# An antibody Fv against an acidic helix of acyl carrier protein

A glutamate sits in the middle of this site, the second of three in a row on one helix of an alphaproteobacterial acyl carrier protein. The starting antibody Fv reaches it with both CDR3 loops. Every structure and outcome below comes from computational prediction, and none has been measured in an experiment.

Target sequence: MAIADVNDILFKLSGIAAEHFGVAGLQLRESTTAADVPGWDSIAHIQLMLRVEEEFGIRFKTVEIGGVQNVGELARRVMDHLRQ

Starting Fv: VH: EVQLQESGPSLVKPSQTLSLTCSVTGDSVSSNLWSWIRKFPGNKLEYMGYINPVGSTGYHPSLKSRISITRDTSKNQHYLQLSSVTTEDTATYYCANPFMKYWGEGTLVTVSA VL: DIVLTQSPATLSVTPGDSVSLSCRASQSIELRLHWYQQKSHESPRLLIKYANLRDSGIPSRFSGSGSGTDFTLSINSVETEDFGMYFCQQKASESKTFGGGTKLEIK

Here is the predicted structure of the unmutated complex.
Amino acid sequence: MAIADVNDILFKLSGIAAEHFGVAGLQLRESTTAADVPGWDSIAHIQLMLRVEEEFGIRFKTVEIGGVQNVGELARRVMDHLRQ
Amino acid sequence: EVQLQESGPSLVKPSQTLSLTCSVTGDSVSSNLWSWIRKFPGNKLEYMGYINPVGSTGYHPSLKSRISITRDTSKNQHYLQLSSVTTEDTATYYCANPFMKYWGEGTLVTVSA
Amino acid sequence: DIVLTQSPATLSVTPGDSVSLSCRASQSIELRLHWYQQKSHESPRLLIKYANLRDSGIPSRFSGSGSGTDFTLSINSVETEDFGMYFCQQKASESKTFGGGTKLEIK
Repeated sequence: MAIADVNDILFKLSGIAAEHFGVAGLQLRESTTAADVPGWDSIAHIQLMLRVEEEFGIRFKTVEIGGVQNVGELARRVMDHLRQ
Repeated sequence: EVQLQESGPSLVKPSQTLSLTCSVTGDSVSSNLWSWIRKFPGNKLEYMGYINPVGSTGYHPSLKSRISITRDTSKNQHYLQLSSVTTEDTATYYCANPFMKYWGEGTLVTVSA
Repeated sequence: DIVLTQSPATLSVTPGDSVSLSCRASQSIELRLHWYQQKSHESPRLLIKYANLRDSGIPSRFSGSGSGTDFTLSINSVETEDFGMYFCQQKASESKTFGGGTKLEIK
């Protein structure tokens, strides 16, 4: 599936997160936060962000790794990096 | 389940271009990042490069003047081209999605006159 | 370029021993370090990702630790199927360098 918009990013992020957190069928929405997903603590968050870097071939700034408030923000940052 | 299979010639002459195909099943080639890795005689592994979901590439600095990774989404394949080969390019070549732990079986390419 | 130095080059052990394999990076790579096992005539197998996260299906006797420049793969109570080559890989730079490997062999 080609990446065309934020919804394509969300679909791929859902698969990544499902595997990362061990939650089968996890579907992320833009409003999803770490509190909504079992196992999403601070260490798991850092590892997830590094995994997102590798899955998309992008590199987050250090401040971006710690500053994401919800999955919508994450998806938009991924899209911004892909367009650079 | 994702499966990867390398194909191409097993013998290439020096100065020619090595061309390999990775056929992907169980996933779309345009939805993931795909990599090429090679293993030299003596068990030394070298990451060669990748193509990401939007078609952008990243290459090992020592190879970037002669490597090209491309894809054909209609055939669900991605390709490695390495120009101006020498005997030092003799290796087993793997395609992989290392983020999902899937590697092809590898294909030995010998560069010899 | 980021160099990964693995030590020792060879470990000779008896099944049941516990061992530690070292991987040291020439500069900080944070948590961008992965461990692979490769047995003869097989493709590499991912064991540990992001320094300490076991991949699914990897037995709990394998564990990873470290960050920055010094990383360790530990195998608690080595089993006969564990003998083979172990490689670390960094993904902090475009070269995504592998270490030279540690051979785990039966004493």

Residues are numbered sequentially along each chain, not by an antibody scheme. The central glutamate is target Glu54. The heavy chain covers the target's N-terminus, Lys12 and Glu55 to Gly57, while the light chain lies along target Gln47 to Glu54 and reaches Arg59. Each step modifies the running best and is compared with it.

## Heavy-chain CDR2 and the surrounding loops

The first step, heavy-chain P53V, increases predicted affinity. Proline rests against target Ile3 and Phe56, and valine keeps both while adding Lys12 and Leu82. Its branched side chain probably fits this largely hydrophobic patch more fully. The variant becomes the running best.

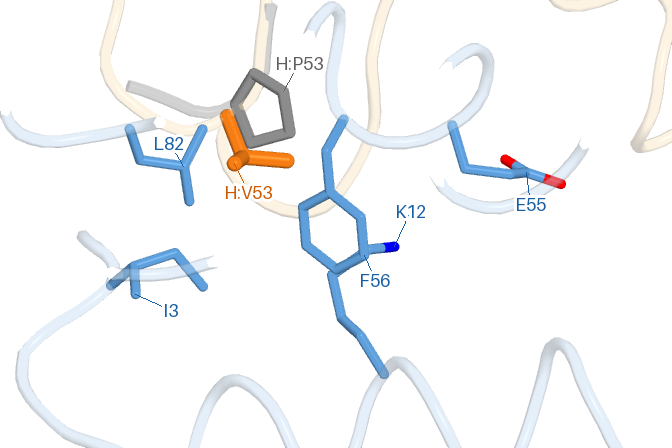
Heavy-chain P53V beside target Ile3, Lys12, Phe56 and Leu82, with the old side chain in gray, the new one in orange and target residues in blue. Dashes in these pictures mark polar contacts in a single prediction; a bond that most other predictions lack is treated as absent in the text.

Heavy-chain N52G and F99T, with light-chain N52V and A92I, make predicted binding much weaker. Neither asparagine's hydrogen bond survives: the heavy chain loses one to the target Phe56 backbone, and the light chain one to Gln47. Heavy-chain Thr99 lies against target Glu54 instead of Glu55, and heavy-chain Tyr50 leaves Gly57. The lost polar anchors are a plausible cause, though no substitution is tested alone.

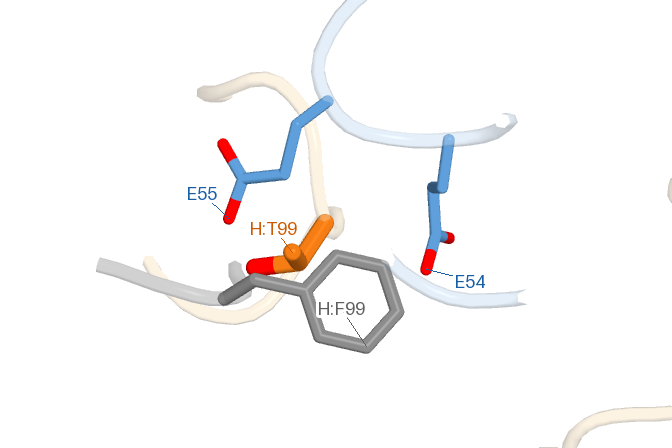
Heavy-chain F99T near target Glu54 and Glu55.

Combining heavy-chain Y50H with light-chain R32N, Y50W and K91Y gives a far poorer predicted binder. The original residues hold target Gly57, cover Gln47 to Arg51, and form salt bridges with Glu53 and Glu54. The variant cannot be placed reliably on the target, so its contacts offer no explanation.

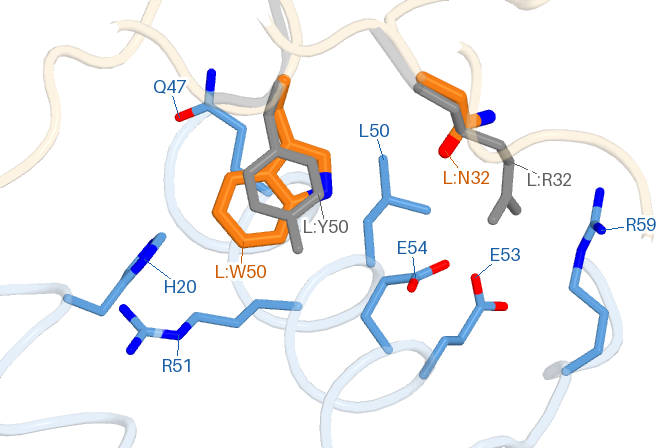
Light-chain Y50W and R32N, laid onto the earlier design's pose, near target Gln47, Leu50, Arg51, Glu53 and Arg59.

## Around target Glu54 and Gly57

With light-chain K91V, predicted binding is stronger. Valine gives up the lysine's salt bridge to target Glu54 but still packs against that residue, and light-chain Tyr50 gains a hydrogen bond to the target Leu50 backbone. A compact side chain may sit more easily here than a long, charged one that is costly to strip of water. Val91 is carried forward.

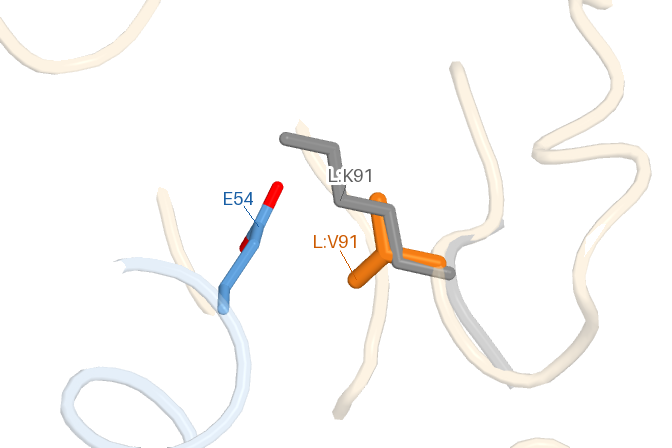
Light-chain K91V beside target Glu54.

Heavy-chain S30Q, N32W, Y50T and V53W together are expected to hurt badly. Trp32 only grazes target Lys12, where asparagine made a hydrogen bond, and Thr50 no longer reaches Gly57. Trp53 trades target Ile3 and Leu82 for Ile9, and the heavy-chain Asn52 bond to the target backbone disappears. The two tryptophans may be too bulky for this surface.

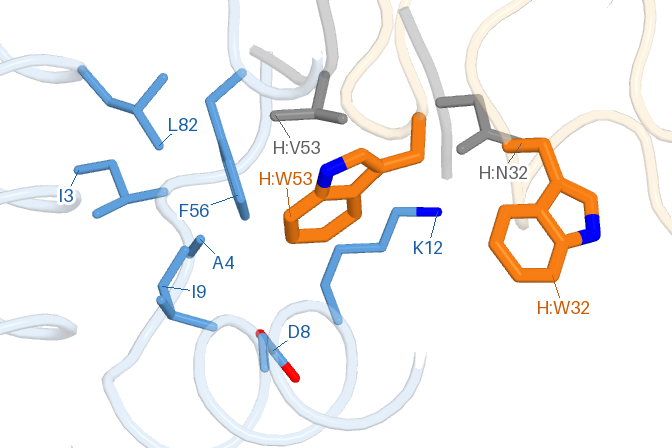
Heavy-chain V53W and N32W among target Ile3, Ile9, Lys12, Phe56 and Leu82.

Predicted affinity falls sharply when heavy-chain Y50T and N52D accompany light-chain L31V and A92M. No dependable binding arrangement emerges. The heavy-chain substitutions replace both residues that hydrogen-bond to the backbone of target Phe56 and Gly57, which suggests a cause without establishing one.

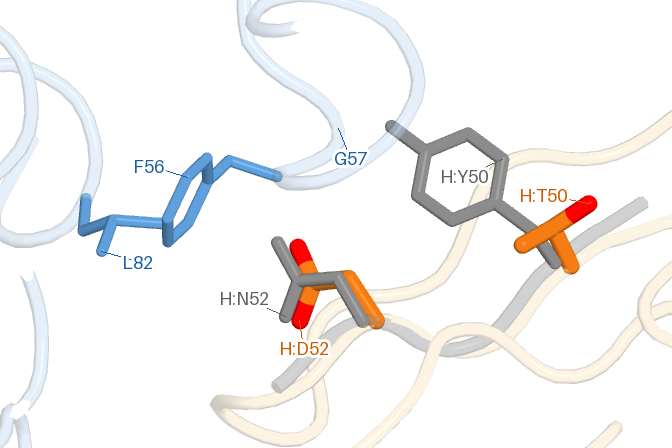
Heavy-chain N52D and Y50T near target Phe56, Gly57 and Leu82.

## Light-chain CDR2 and the Gln47 helix

Light-chain L53W weakens predicted binding. Tryptophan keeps the leucine's contact with target Gln47 and adds His20, but the salt bridge from light-chain Lys49 to target Glu19 is lost. The large ring may disturb its neighbours more than the extra packing repays.

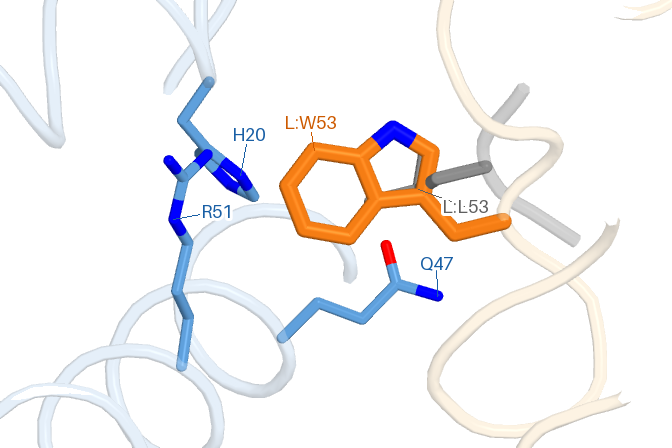
Light-chain L53W near target His20, Gln47 and Arg51.

At the same position, light-chain L53V leaves predicted affinity essentially unchanged. The shorter valine hardly reaches target Gln47, implying that the leucine's packing contributes little. Leucine stays in the running best.

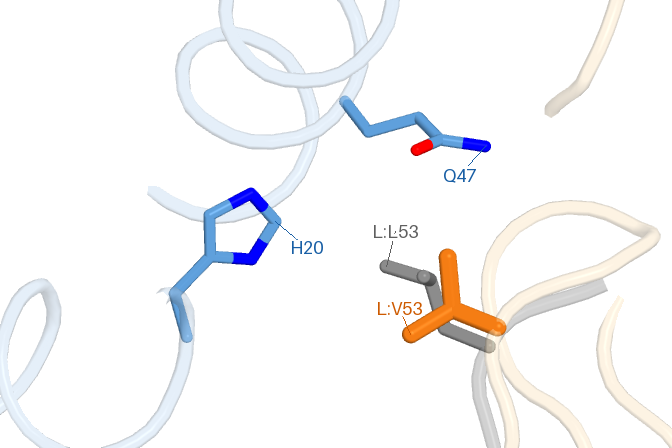
Light-chain L53V near target His20 and Gln47.

Heavy-chain N32R with light-chain Y50E, L53F and D55E yields a much poorer predicted binder. The Fv shifts on the target, and heavy-chain Arg32 exchanges the hydrogen bond to target Lys12 for salt bridges with Glu19 and Glu55, while approaching the like-charged Arg51. Light-chain Glu50 retains only target Leu50 from the tyrosine's broad network, and light-chain Phe53 makes no lasting contact. The new ion pairs apparently cannot make up for these losses.

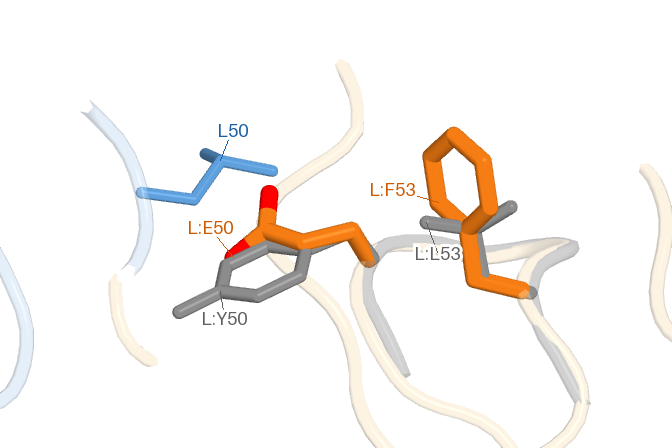
Light-chain Y50E and L53F near target Leu50, with the old binder laid onto the new pose.

Light-chain Y50R makes no appreciable difference to predicted binding. Like tyrosine, arginine is long enough to lie across target Gln47, Leu50 and Arg51, and it adds hydrogen bonds to Gln47 and a salt bridge to Glu54. Losses elsewhere, including heavy-chain Leu33 against target Glu55, may cancel these gains. Tyrosine is retained.

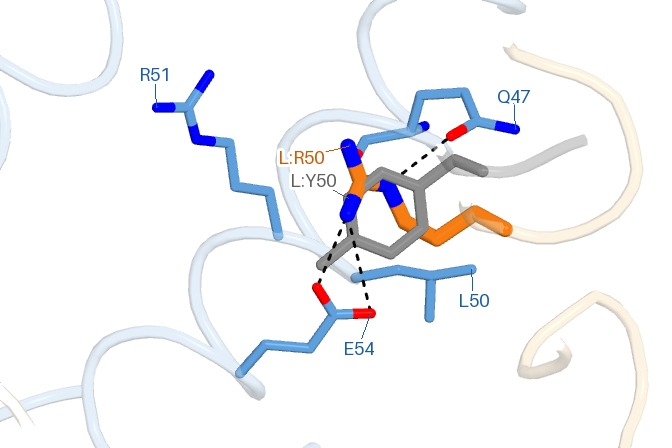
Light-chain Y50R beside target Gln47, Leu50, Arg51 and Glu54.

## The CDR3 loops and their neighbours

The step joining heavy-chain S30F and Y50L to light-chain L31I and V91A greatly decreases predicted affinity. Light-chain Ile31 settles against target Leu50, but light-chain Ala91 only brushes Glu54, and heavy-chain Phe30 scarcely meets Met1. Heavy-chain Leu50 has no hydroxyl to offer target Gly57, and the neighbouring Asn52 again loses its bond to Phe56. That loosened grip may account for the decline.

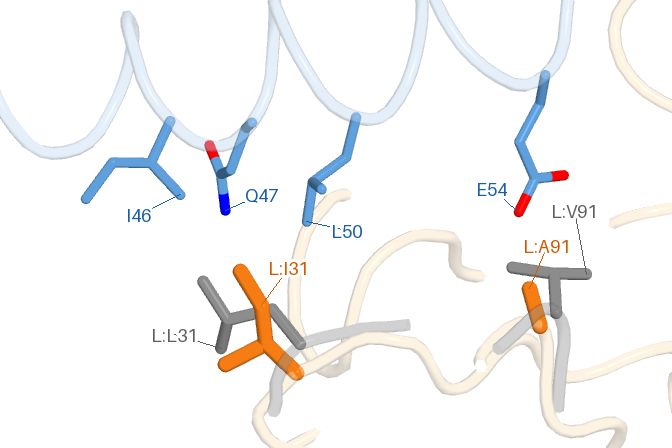
Light-chain L31I and V91A near target Ile46, Gln47, Leu50 and Glu54.

Heavy-chain F99P with light-chain N52T, L53Q and A92D produces a better predicted binder. Heavy-chain Pro99 packs against target Arg51 and Glu55, where phenylalanine met Glu54 and Glu55. In the light chain, Thr52 preserves the hydrogen bond to target Gln47, and Gln53 bonds to both the side chain and backbone of His20. Light-chain Asp92 adds a salt bridge to its existing backbone bond with target Arg59. The credit cannot be divided, and all four substitutions enter the running best.

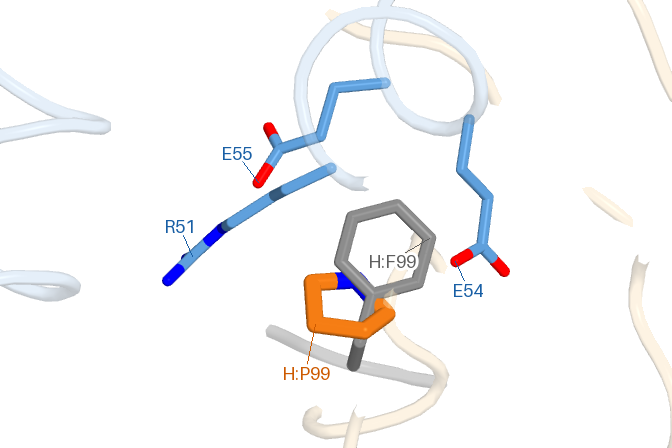
Heavy-chain F99P beside target Arg51, Glu54 and Glu55.

After heavy-chain P99K, predicted binding is far weaker. Lysine forms salt bridges with target Glu19 and Glu55 but gives up the packing against Arg51. Heavy-chain Pro98 also leaves target Glu54, and light-chain Tyr50 releases Gln47. A flexible, charged residue may unsettle the loop and the packing around it, so proline stays.

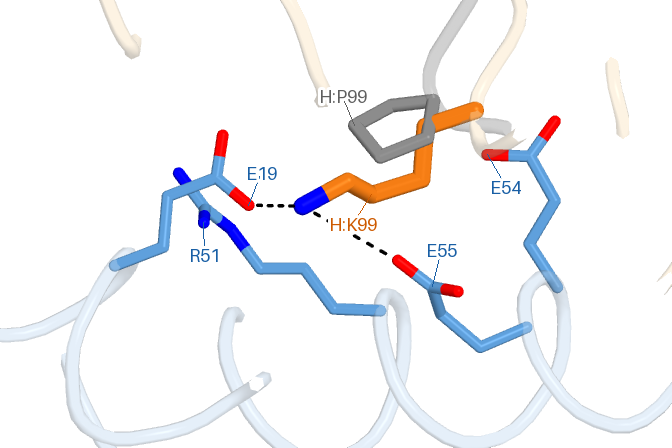
Heavy-chain P99K among target Glu19, Arg51, Glu54 and Glu55.

## Heavy-chain CDR1 and the target's N-terminal region

Heavy-chain N32V, L33M, Y50W and P98A are together expected to hurt. Val32 and Met33 broaden the packing around target Glu55, but the hydrogen bonds from positions 32 and 50 to target Lys12 and Gly57 vanish. Ala98 makes only glancing contact, and heavy-chain Val53 loses target Phe56 and Leu82. The added nonpolar contact seems a poor exchange, and the variant is set aside.

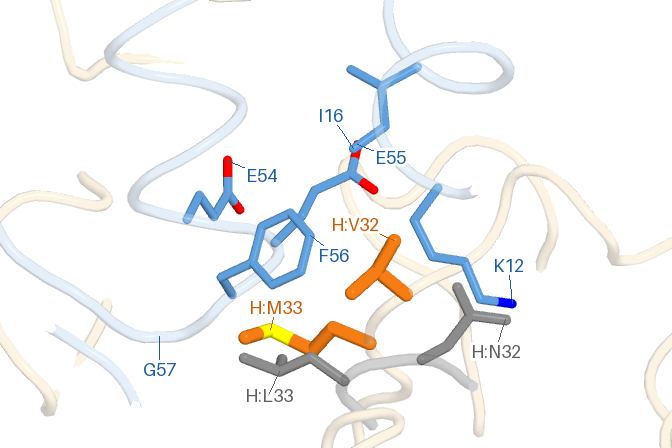
Heavy-chain L33M and N32V near target Lys12, Glu54, Glu55 and Phe56.

Predicted affinity holds roughly steady with heavy-chain S31E. The backbone hydrogen bond to target Lys12 persists, and glutamate adds packing and a hydrogen bond at Met1, while heavy-chain Pro99 loses target Glu55. Contacts with a potentially mobile terminus may be worth little. Serine is kept.

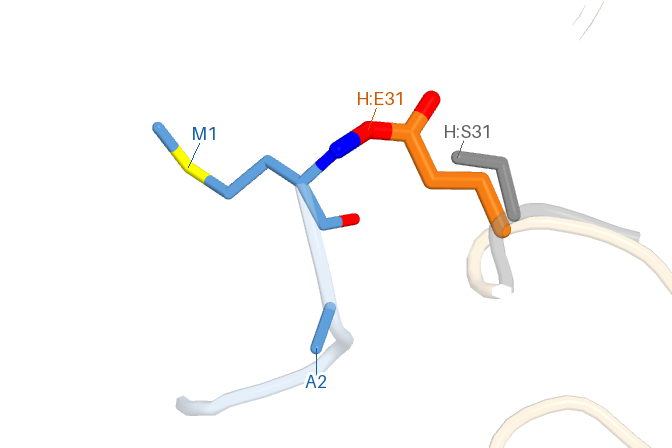
Heavy-chain S31E beside target Met1 and Ala2.

## What the target asks of a binder

The best design overall carries heavy-chain P53V and F99P with light-chain N52T, L53Q, K91V and A92D. Its interface is modelled with confidence, and its predicted binding is far stronger than that of the starting Fv.

Final Fv: VH: EVQLQESGPSLVKPSQTLSLTCSVTGDSVSSNLWSWIRKFPGNKLEYMGYINVVGSTGYHPSLKSRISITRDTSKNQHYLQLSSVTTEDTATYYCANPPMKYWGEGTLVTVSA VL: DIVLTQSPATLSVTPGDSVSLSCRASQSIELRLHWYQQKSHESPRLLIKYATQRDSGIPSRFSGSGSGTDFTLSINSVETEDFGMYFCQQVDSESKTFGGGTKLEIK

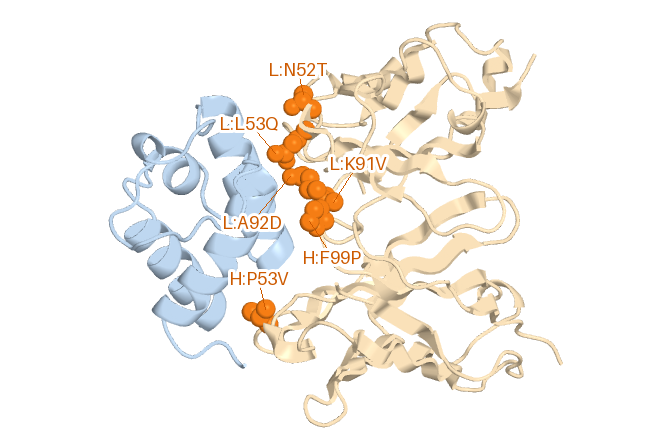
The whole final complex, with the target in pale blue, the binder in pale orange and side chains that differ from the start as orange spheres.

The predictions favor compact, nonpolar side chains at three places: valine at heavy-chain 53 against target Ile3, Phe56 and Leu82, valine at light-chain 91 against Glu54, and proline over lysine at heavy-chain 99. Light-chain 50 suits a long residue that can both pack and hydrogen-bond along the Gln47 helix, either tyrosine or arginine.

Polar anchors surround these contacts. Heavy-chain Asn32 holds target Lys12, and heavy-chain Tyr50 and Asn52 hold the backbone of Gly57 and Phe56. Every variant replacing one of them fares worse, though always alongside other substitutions. Light-chain Arg32 pairs with target Glu53, and light-chain Thr52, Gln53 and Asp92, favored as part of a group, meet Gln47, His20 and Arg59.

The predictions argue against tryptophan at light-chain 53 and, less directly, at heavy-chain 32 and 53. They also discourage adding positive charge merely because the site is acidic. Lysine at light-chain 91 or heavy-chain 99 forms salt bridges, yet each gives weaker predicted binding than a small, uncharged residue that packs well.